# Fitting a helical minibinder to a Thioalkalivibrio phosphoribosyltransferase

This site on the Thioalkalivibrio phosphoribosyltransferase poses a mixed chemical problem: its prolines, valines and tyrosine lie among charged residues, mostly arginines. A binder has to cover nonpolar surface while accommodating the charges beside it. The structures and binding effects described here are all model predictions, and experiments might show otherwise.

Target sequence: MRVRRWLEGPFPSACGLCGTGVGPGEALCAGCLAELERVVAPCPRCGEPDTVAGPCPRCRDREPRLAALHAPWRYTWPLDRLILARKHADDATAARVLRELARRAAVELADARRAVEQGPDCVVPVPLHPERYRERGFNQALELAREAARVLEAPLAARLVVRVRATESQQGLGRRERRRNVARAFALRPGAEFPEAARVLLVDDVATTGATLDALAEVLYAAGAARVEALTLARA

Starting binder, 72 residues: MASRRRRRRIRRRFRRGVNRFADRMLELMEAYNEAGGDQNSPEVKAIFDQMDEALDRFEAIKENYRRLMREA

Predicted complex (target, then binder):
């Protein structure tokens, strides 16, 4: 037996953005983490940036079903590139970075709620349409939800909701029409054990209009959920 | 060179598995919509059981892909 085998421990990892050394299990150095643009003054319901004193105008005009969206970062460079690299190229480095960001986002959520509220009863990934599976080969939301569930010490309910209709992608549709199209897209699994008055955390990678998250929240509230919130890495 | 060729074969096999999974899930989505939406019917329950079976097979395909890519 060679002595080198006994002395060889885990090799240091490299930052997924700049390549500098990081500790075992880390994917991003502190400098690159600091370069990710944060959402400033988010709307407490939909995460819209630069919302002073309460819900943004859209949420005041039409109250969303989602109780809160927690999205720490803007969908800007370099986070947008990491998300695209994972989606298009199955980039293993991007995957490691995004999982670390999910863990960090979940820690922030847990810390913000520690004194005030119970954690979620379950964590639910946003289901991916089968045609998106054909394009990508995986559901990013599921990977992020696993990390969030681990941090929050809550069950991962990966199959609690399913997509049951294609969401028509119609160029030029307005927000109201787009919301109506997505509202029919999801169902709760029959016979799923769903705690009465459950607190549910939905997980996805990016929130844009919030229409998908609202449609899922509607299904969950109809099934008896008391509170549906969401965690995403990015707000577009 | 040989590693690059092996990885291409592994990716091609994985893509075929992804396509089979996507096709199966689309079939089951159509069956669900034709069943009329009664969540308590045996037909809807059977559809969701088949969705679970497809998801289980796909998880196995993903695990095998990850293993083969590490070894390539």
């Amino acid at each position: 037996m060679r002595v080198r085998r006994w002395l060889e421990g885990p090799f240091p990892s490299a930052c997924g953005l700049c390549g500098t050394g990081v500790g075992p299990g880390e994917a991003l150095c502190a400098g690159c983490l600091a370069e990710l643009e944060r959402v400033v003054a988010p709307c407490p319901r939909c995460g819209e940036p630069d919302t002073v004193a309460g819900p943004c105008p859209r949420c005041r005009d039409r109250e969303p079903r989602l109780a809160a969206l927690h999205a720490p970062w803007r969908y800007t460079w370099p986070l947008d590139r990491l998300i695209l690299a994972r989606k298009h190229a199955d980039d293993a480095t991007a995957a490691r970075v995004l999982r670390e960001l999910a863990r960090r986002a979940a820690v922030e959520l847990a810390d913000a709620r520690r004194a005030v509220e119970q954690g979620p009863d379950c964590v639910v990934p946003v289901p991916l349409h089968p045609e998106r599976y054909r394009e990508r080969g995986f559901n990013q939301a599921l990977e992020l939800a696993r990390e969030a569930a681990r941090v929050l010490e809550a069950p991962l309910a990966a199959r609690l909701v399913v997509r049951v209709r294609a969401t028509e992608s119609q160029q030029g549709l307005g927000r109201r029409e787009r919301r109506r199209n997505v509202a029919r897209a999801f169902a709760l699994r029959p016979g799923a054990e769903f705690p009465e008055a459950a607190r549910v955390l939905l997980v996805d990678d990016v929130a844009t209009t919030g229409a998908t998250l609202d449609a899922l929240a509607e299904v969950l509230y109809a099934a008896g959920a008391a509170r549906v919130e969401a965690l995403t890495l990015a707000r577009a | 060179m040989a590693s690059r060729r092996r990885r291409r074969r592994i990716r091609r096999r994985f893509r075929r598995g992804v396509n089979r999974f996507a096709d199966r899930m689309l079939e089951l989505m159509e069956a669900y919509n034709e069943a009329g939406g009664d969540q308590n019917s045996p037909e809807v329950k059977a559809i969701f059981d088949q969705m679970d079976e497809a998801l289980d097979r796909f998880e196995a395909i993903k695990e095998n892909y990850r293993r083969l890519m590490r070894e390539a």

At the start, binder helix 1 lies along target P130, Y133, R134 and G137 and reaches V164. Helix 2 places F48 against target V162, R189 and P190, and offers acidic side chains to target R146, R159 and R189. Each design makes swaps in the current lead, initially this starting binder, and is compared with it.

## Q39L+L55M

For the binder in complex with the target, Q39L+L55M is predicted to be roughly affinity-neutral. In the binder's loop, leucine only grazes target L188 and P190, as glutamine does. On helix 2, methionine takes over leucine's contact with target R159. Neither finds a new partner, and binder N33 loses its hydrogen bond to the target V164 backbone. The starting binder remains the current lead.

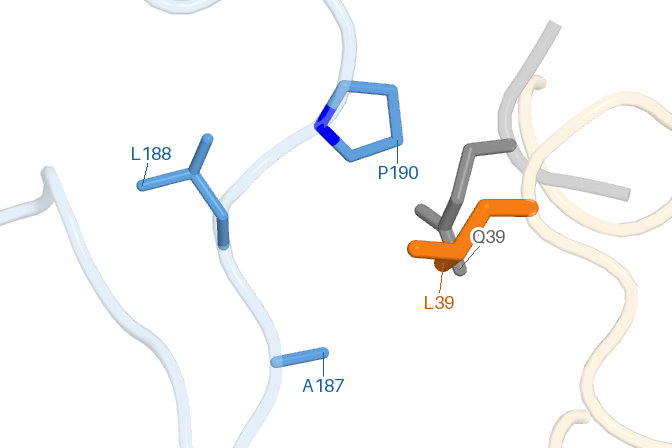
Q39L, with the old side chain in gray, the new one in orange, and target A187, L188 and P190 in blue. Here and below, any dashes link polar atoms that lie close in one sampled model; the text goes by what most predictions agree on, which may be fewer bonds.

## D23N+F48Y+E59Q

The D23N+F48Y+E59Q variant is expected to leave the binder far less able to bind. It cannot be placed reliably on the target, so any explanation rests on the old contacts. Neutral amides would forfeit the salt bridges from D23 to target R134 and from E59 to target R146, while tyrosine adds a hydroxyl to the ring lying against target V162 and P190. The swaps are discarded.

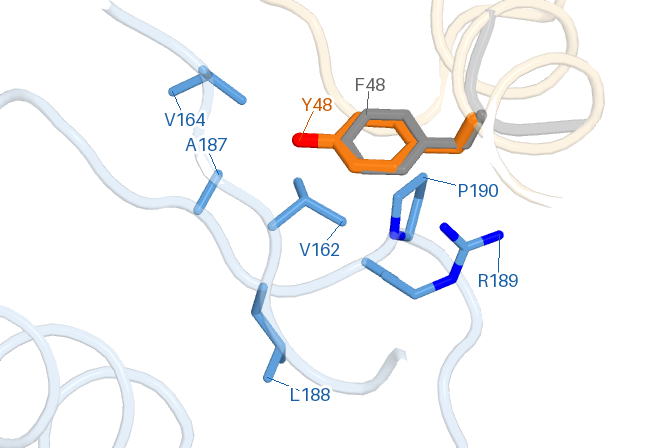
F48Y laid onto the earlier design's pose, near target V162, R189 and P190.

## M29I+L55Y+Y65F

Given M29I+L55Y+Y65F, predicted binding rises, and this design becomes the current lead. On helix 1, isoleucine keeps methionine's contacts with target P130 and V164 but gives up R163 and R165. On helix 2, Y55 lies against target R159 as leucine does, while F65 lacks the hydroxyl that bonds to target D90. Binder V44 now meets target P190, and binder N19 and N33 lose their hydrogen bonds to the target. Better nonpolar fit may outweigh those losses, though no single swap can be credited.

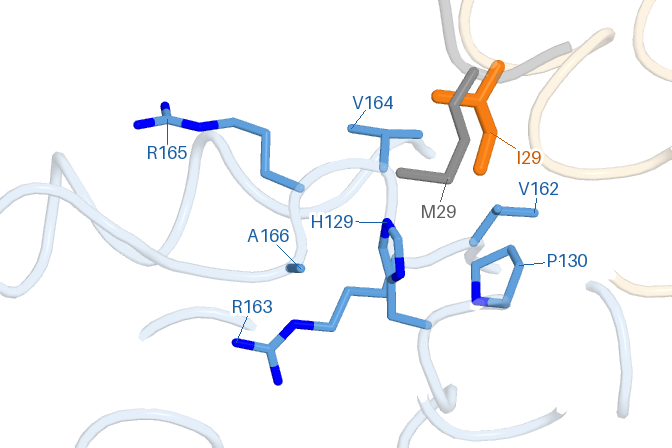
M29I among target P130, R163, V164 and R165.

## F21E+A22M+Y55E

With F21E+A22M+Y55E, the binder is predicted to grip the target worse. On helix 1, E21 abandons phenylalanine's contact with target Y133. M22 keeps alanine's partners, target P130 and R134, and reaches Y133, but binder V18 loses R134. E55 rests against target R159 without forming a salt bridge, so the new charges seem to offer little in exchange for the rings. The current lead stands.

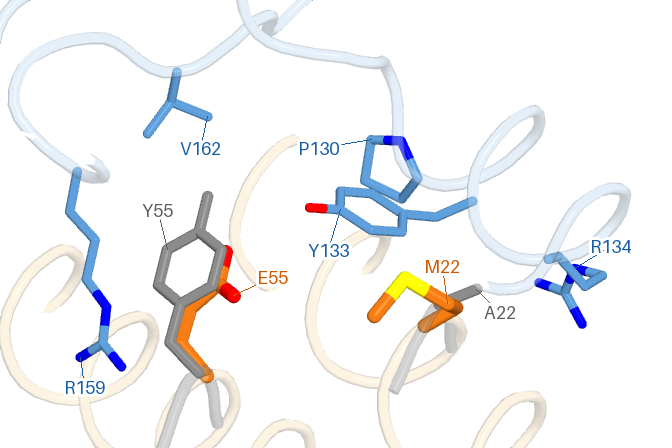
A22M and Y55E with target P130, Y133, R134 and R159.

## A22N+Y32M+Y55Q

A22N+Y32M+Y55Q greatly weakens modelled binding and is not kept. No dependable complex emerges. In the current lead, A22 touches target P130 and R134, Y32 on helix 1 covers target V164 and A187, and Y55 meets target R159. Crowding at position 22 and the loss of aromatic surface are both plausible costs.

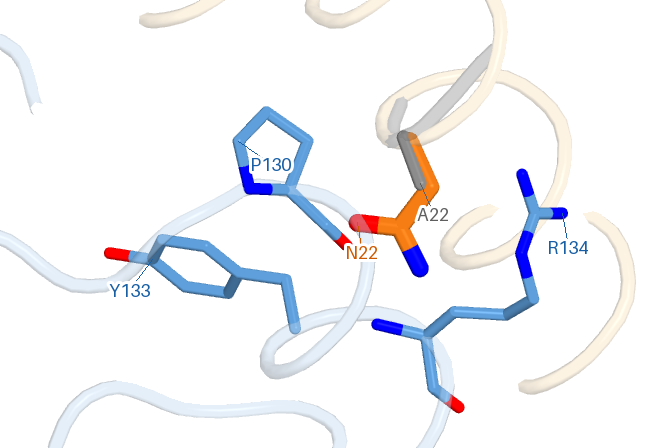
A22N laid onto the earlier design's pose, beside target P130, Y133 and R134.

## M25R+F48Y+Y55W

Introducing M25R+F48Y+Y55W sharply lowers predicted affinity, so the current lead stays. The bound arrangement is uncertain. Arginine would bring a charge to helix 1 where methionine covers target P130, which may suit that nonpolar ring poorly. The other swaps add a hydroxyl near target V162 and P190 and a larger ring beside target R159, and their effects cannot be separated.

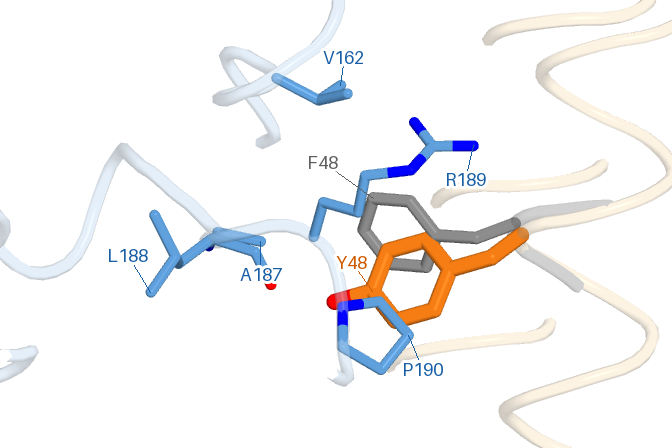
F48Y superimposed on the earlier design's pose, with target V162, L188, R189 and P190.

## F14V+A22E+I29L

F14V+A22E+I29L is computed to be a strongly affinity-reducing change and is set aside. With no trustworthy pose, the causes remain guesses. Along helix 1, valine may fall short of target G137, which F14 reaches. Glutamate adds bulk and charge against target P130 and R134, and leucine shifts the branching that meets target P130 and V164.

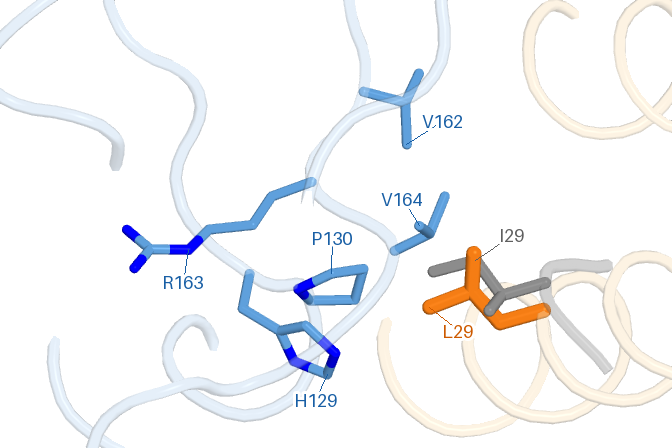
I29L near target P130, V162 and V164.

## F14K+L26H

F14K+L26H is predicted to leave the binder less able to bind the target. In the current lead, F14 rests on target G137, and L26, also on helix 1, on target P130 and E131. Lysine and histidine only brush these partners. Glycine leaves its backbone exposed, and a flat ring probably covers that better than a flexible, charged chain. Neither swap is retained.

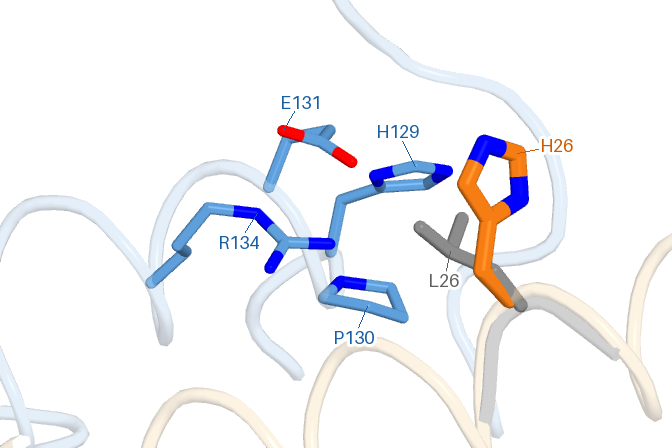
L26H beside target P130, E131 and R134.

## F21V+V44Q

Given F21V+V44Q, modelled binding drops steeply. The shorter V21 no longer reaches target Y133, and polar Q44 on helix 2 loses valine's hold on target P190. Binder A22, Y32 and Q39 also lose contacts. New ones, including binder Y55 against target Y133, apparently fail to compensate, and the current lead is unchanged.

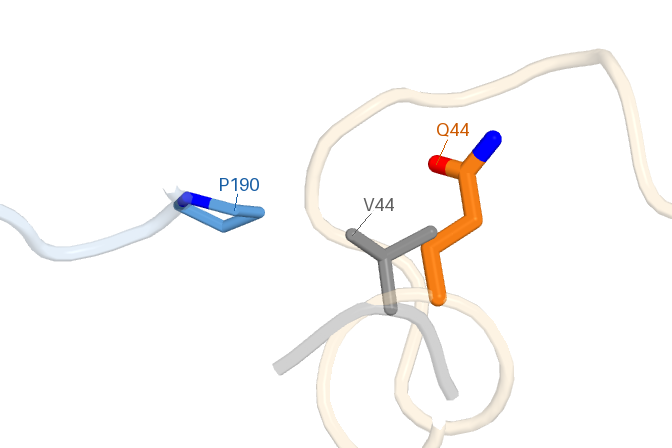
V44Q next to target P190.

## Q39D+F48Y+F65Y

With Q39D+F48Y+F65Y, the binder is expected to grip far worse, and the design is dropped. D39 loses glutamine's hydrogen bond to the target L188 backbone. Y48 also loses L188, while binder Y32, V44 and M51 part from target A187, P190 and V162, respectively. Position 65 only skims target D90 with either ring, so the damage probably lies around positions 39 and 48.

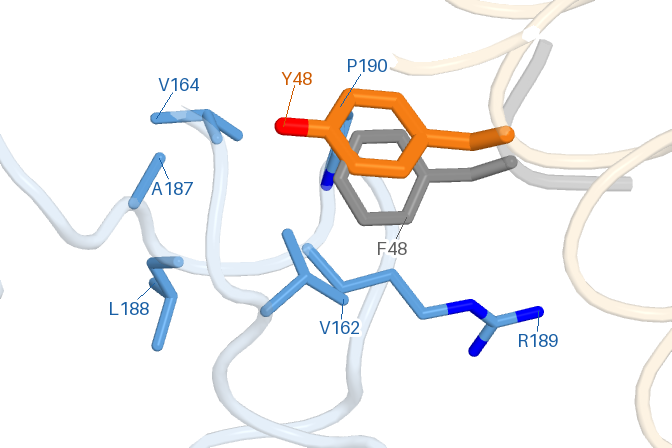
F48Y among target V162, L188, R189 and P190.

## A22Y+L26A

A22Y+L26A is predicted to weaken binding severely. Y22 keeps alanine's partners, but A26 loses target E131 and scarcely reaches P130. Binder F14, V18 and F21 lose contact with target G137, R134 and Y133, respectively, as though the large ring were propping helix 1 away. These swaps go no further.

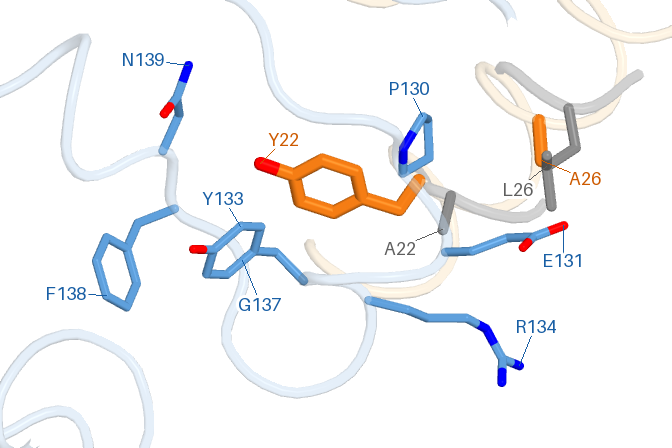
A22Y and L26A with target P130, E131, Y133 and R134.

## Y55W+E59Y

Introducing Y55W+E59Y keeps predicted affinity about the same. Tryptophan retains target R159 and extends to Y133, while Y59 trades a salt bridge with target R146 for contact with R159. Binder F14 slips off target G137. The gains and losses may cancel, and the current lead is not replaced.

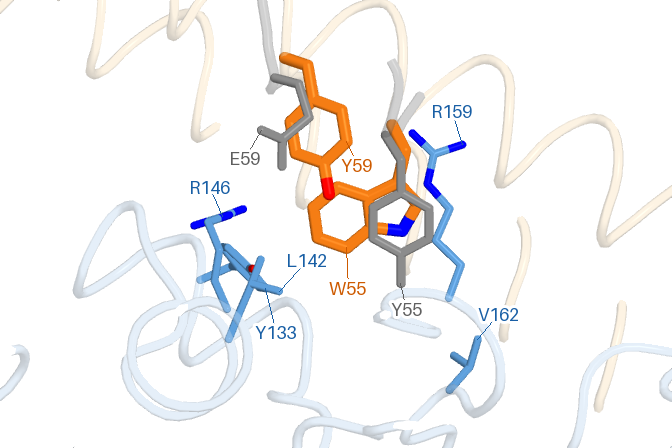
Y55W and E59Y near target Y133, R146 and R159.

## N33E+K62Q

N33E+K62Q is computed to be an affinity-enhancing change and becomes the current lead. On helix 1, N33 only grazes target V164, whereas E33 forms a salt bridge with target R165. On helix 2, Q62 removes a positive charge near target R146 and hydrogen-bonds to the target G137 backbone. Binder E59 also gains a salt bridge with target R159. Both swaps plausibly suit this arginine-rich surface, though their shares are unknown.

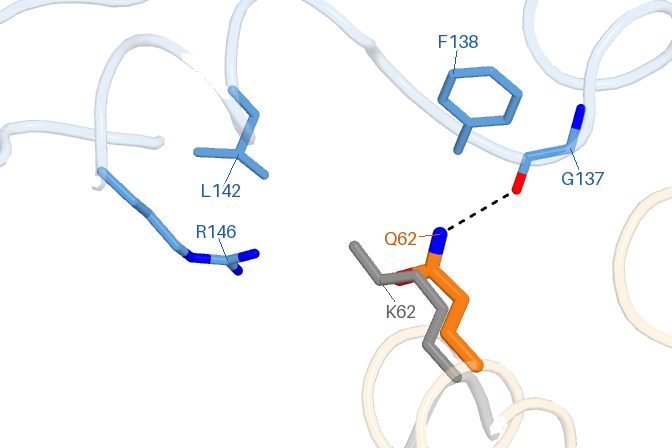
K62Q beside target G137 and R146.

## N19G+A22M

The N19G+A22M variant is expected to be far less able to bind. On helix 1, G19 loses asparagine's faint contact with target R134, and glycine tends to destabilize helices. M22 adds target E131 to alanine's partners, but binder V18 and D23 both lose target R134, suggesting that the arginine is displaced. The current lead holds.

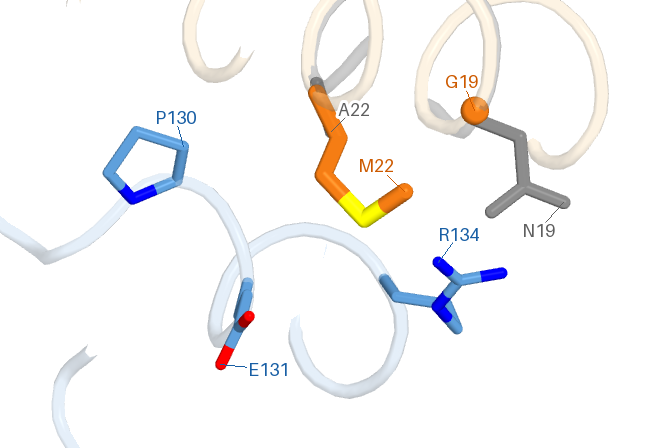
A22M and N19G with target P130, E131 and R134.

## R15F+A22M

Given R15F+A22M, predicted binding falls sharply, and the swaps are not kept. On helix 1, F15 reaches target G137, whereas R15 has no lasting partner. M22 again adds target E131, and binder V18 again shifts from target R134 to Y133. Binder R11 and R66 even gain salt bridges, so the contacts alone do not explain a loss this large.

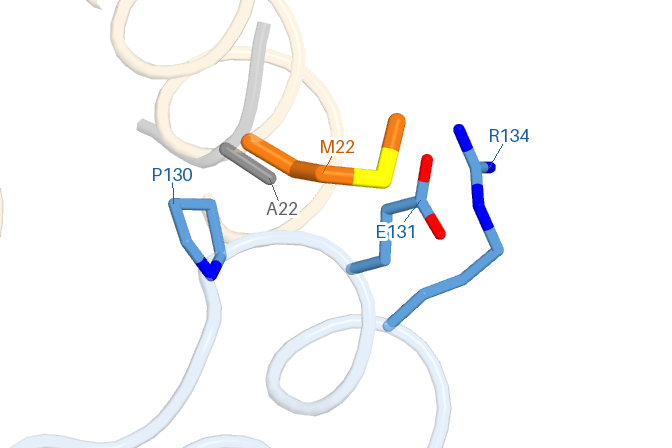
A22M against target P130, E131 and R134.

## What this target wants from a binder

The best design overall carries M29I+N33E+L55Y+K62Q+Y65F. It is predicted to bind far better than the start, with a confidently modelled interface.

Final sequence: MASRRRRRRIRRRFRRGVNRFADRMLELIEAYEEAGGDQNSPEVKAIFDQMDEAYDRFEAIQENFRRLMREA

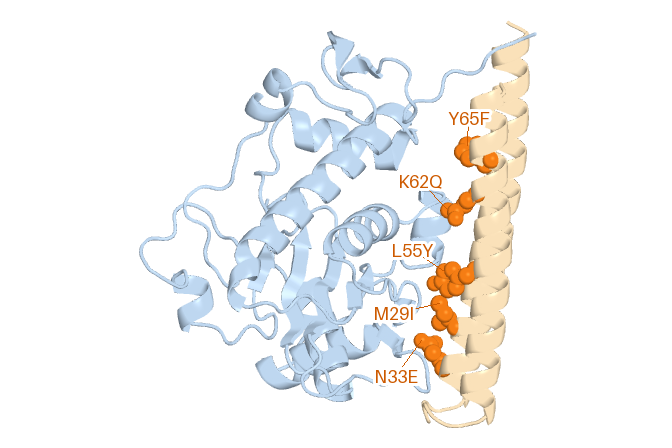
The whole final complex, with the target in pale blue, the binder in pale orange, and side chains that differ from the start as orange spheres.

The predictions favor a largely nonpolar face on binder helix 1: rings at 14 and 21 for target G137 and Y133, aliphatic V18 against target R134, M25, L26 and I29 around target P130, and Y32 over target V164 and A187. On helix 2, V44, F48 and M51 cover the target patch around V162 and P190, supported by loop residue Q39 bonding to the target L188 backbone. Position 55 appears to accept several large hydrophobic side chains against target R159.

Around this packing, the predictions favor acids facing target arginines: D23 for R134, E33 for R165, and D52, D56 and E59 for R159, with D52 also reaching R189. Neutral, polar Q62 appears preferable to a positive charge near target R146.

The main things to avoid are enlarging A22, adding a hydroxyl to F48, and making the nonpolar contact residues smaller or polar. Every design that replaces A22 or carries F48Y is predicted to bind worse, although each includes other swaps, so these cautions are inferences from a recurring pattern.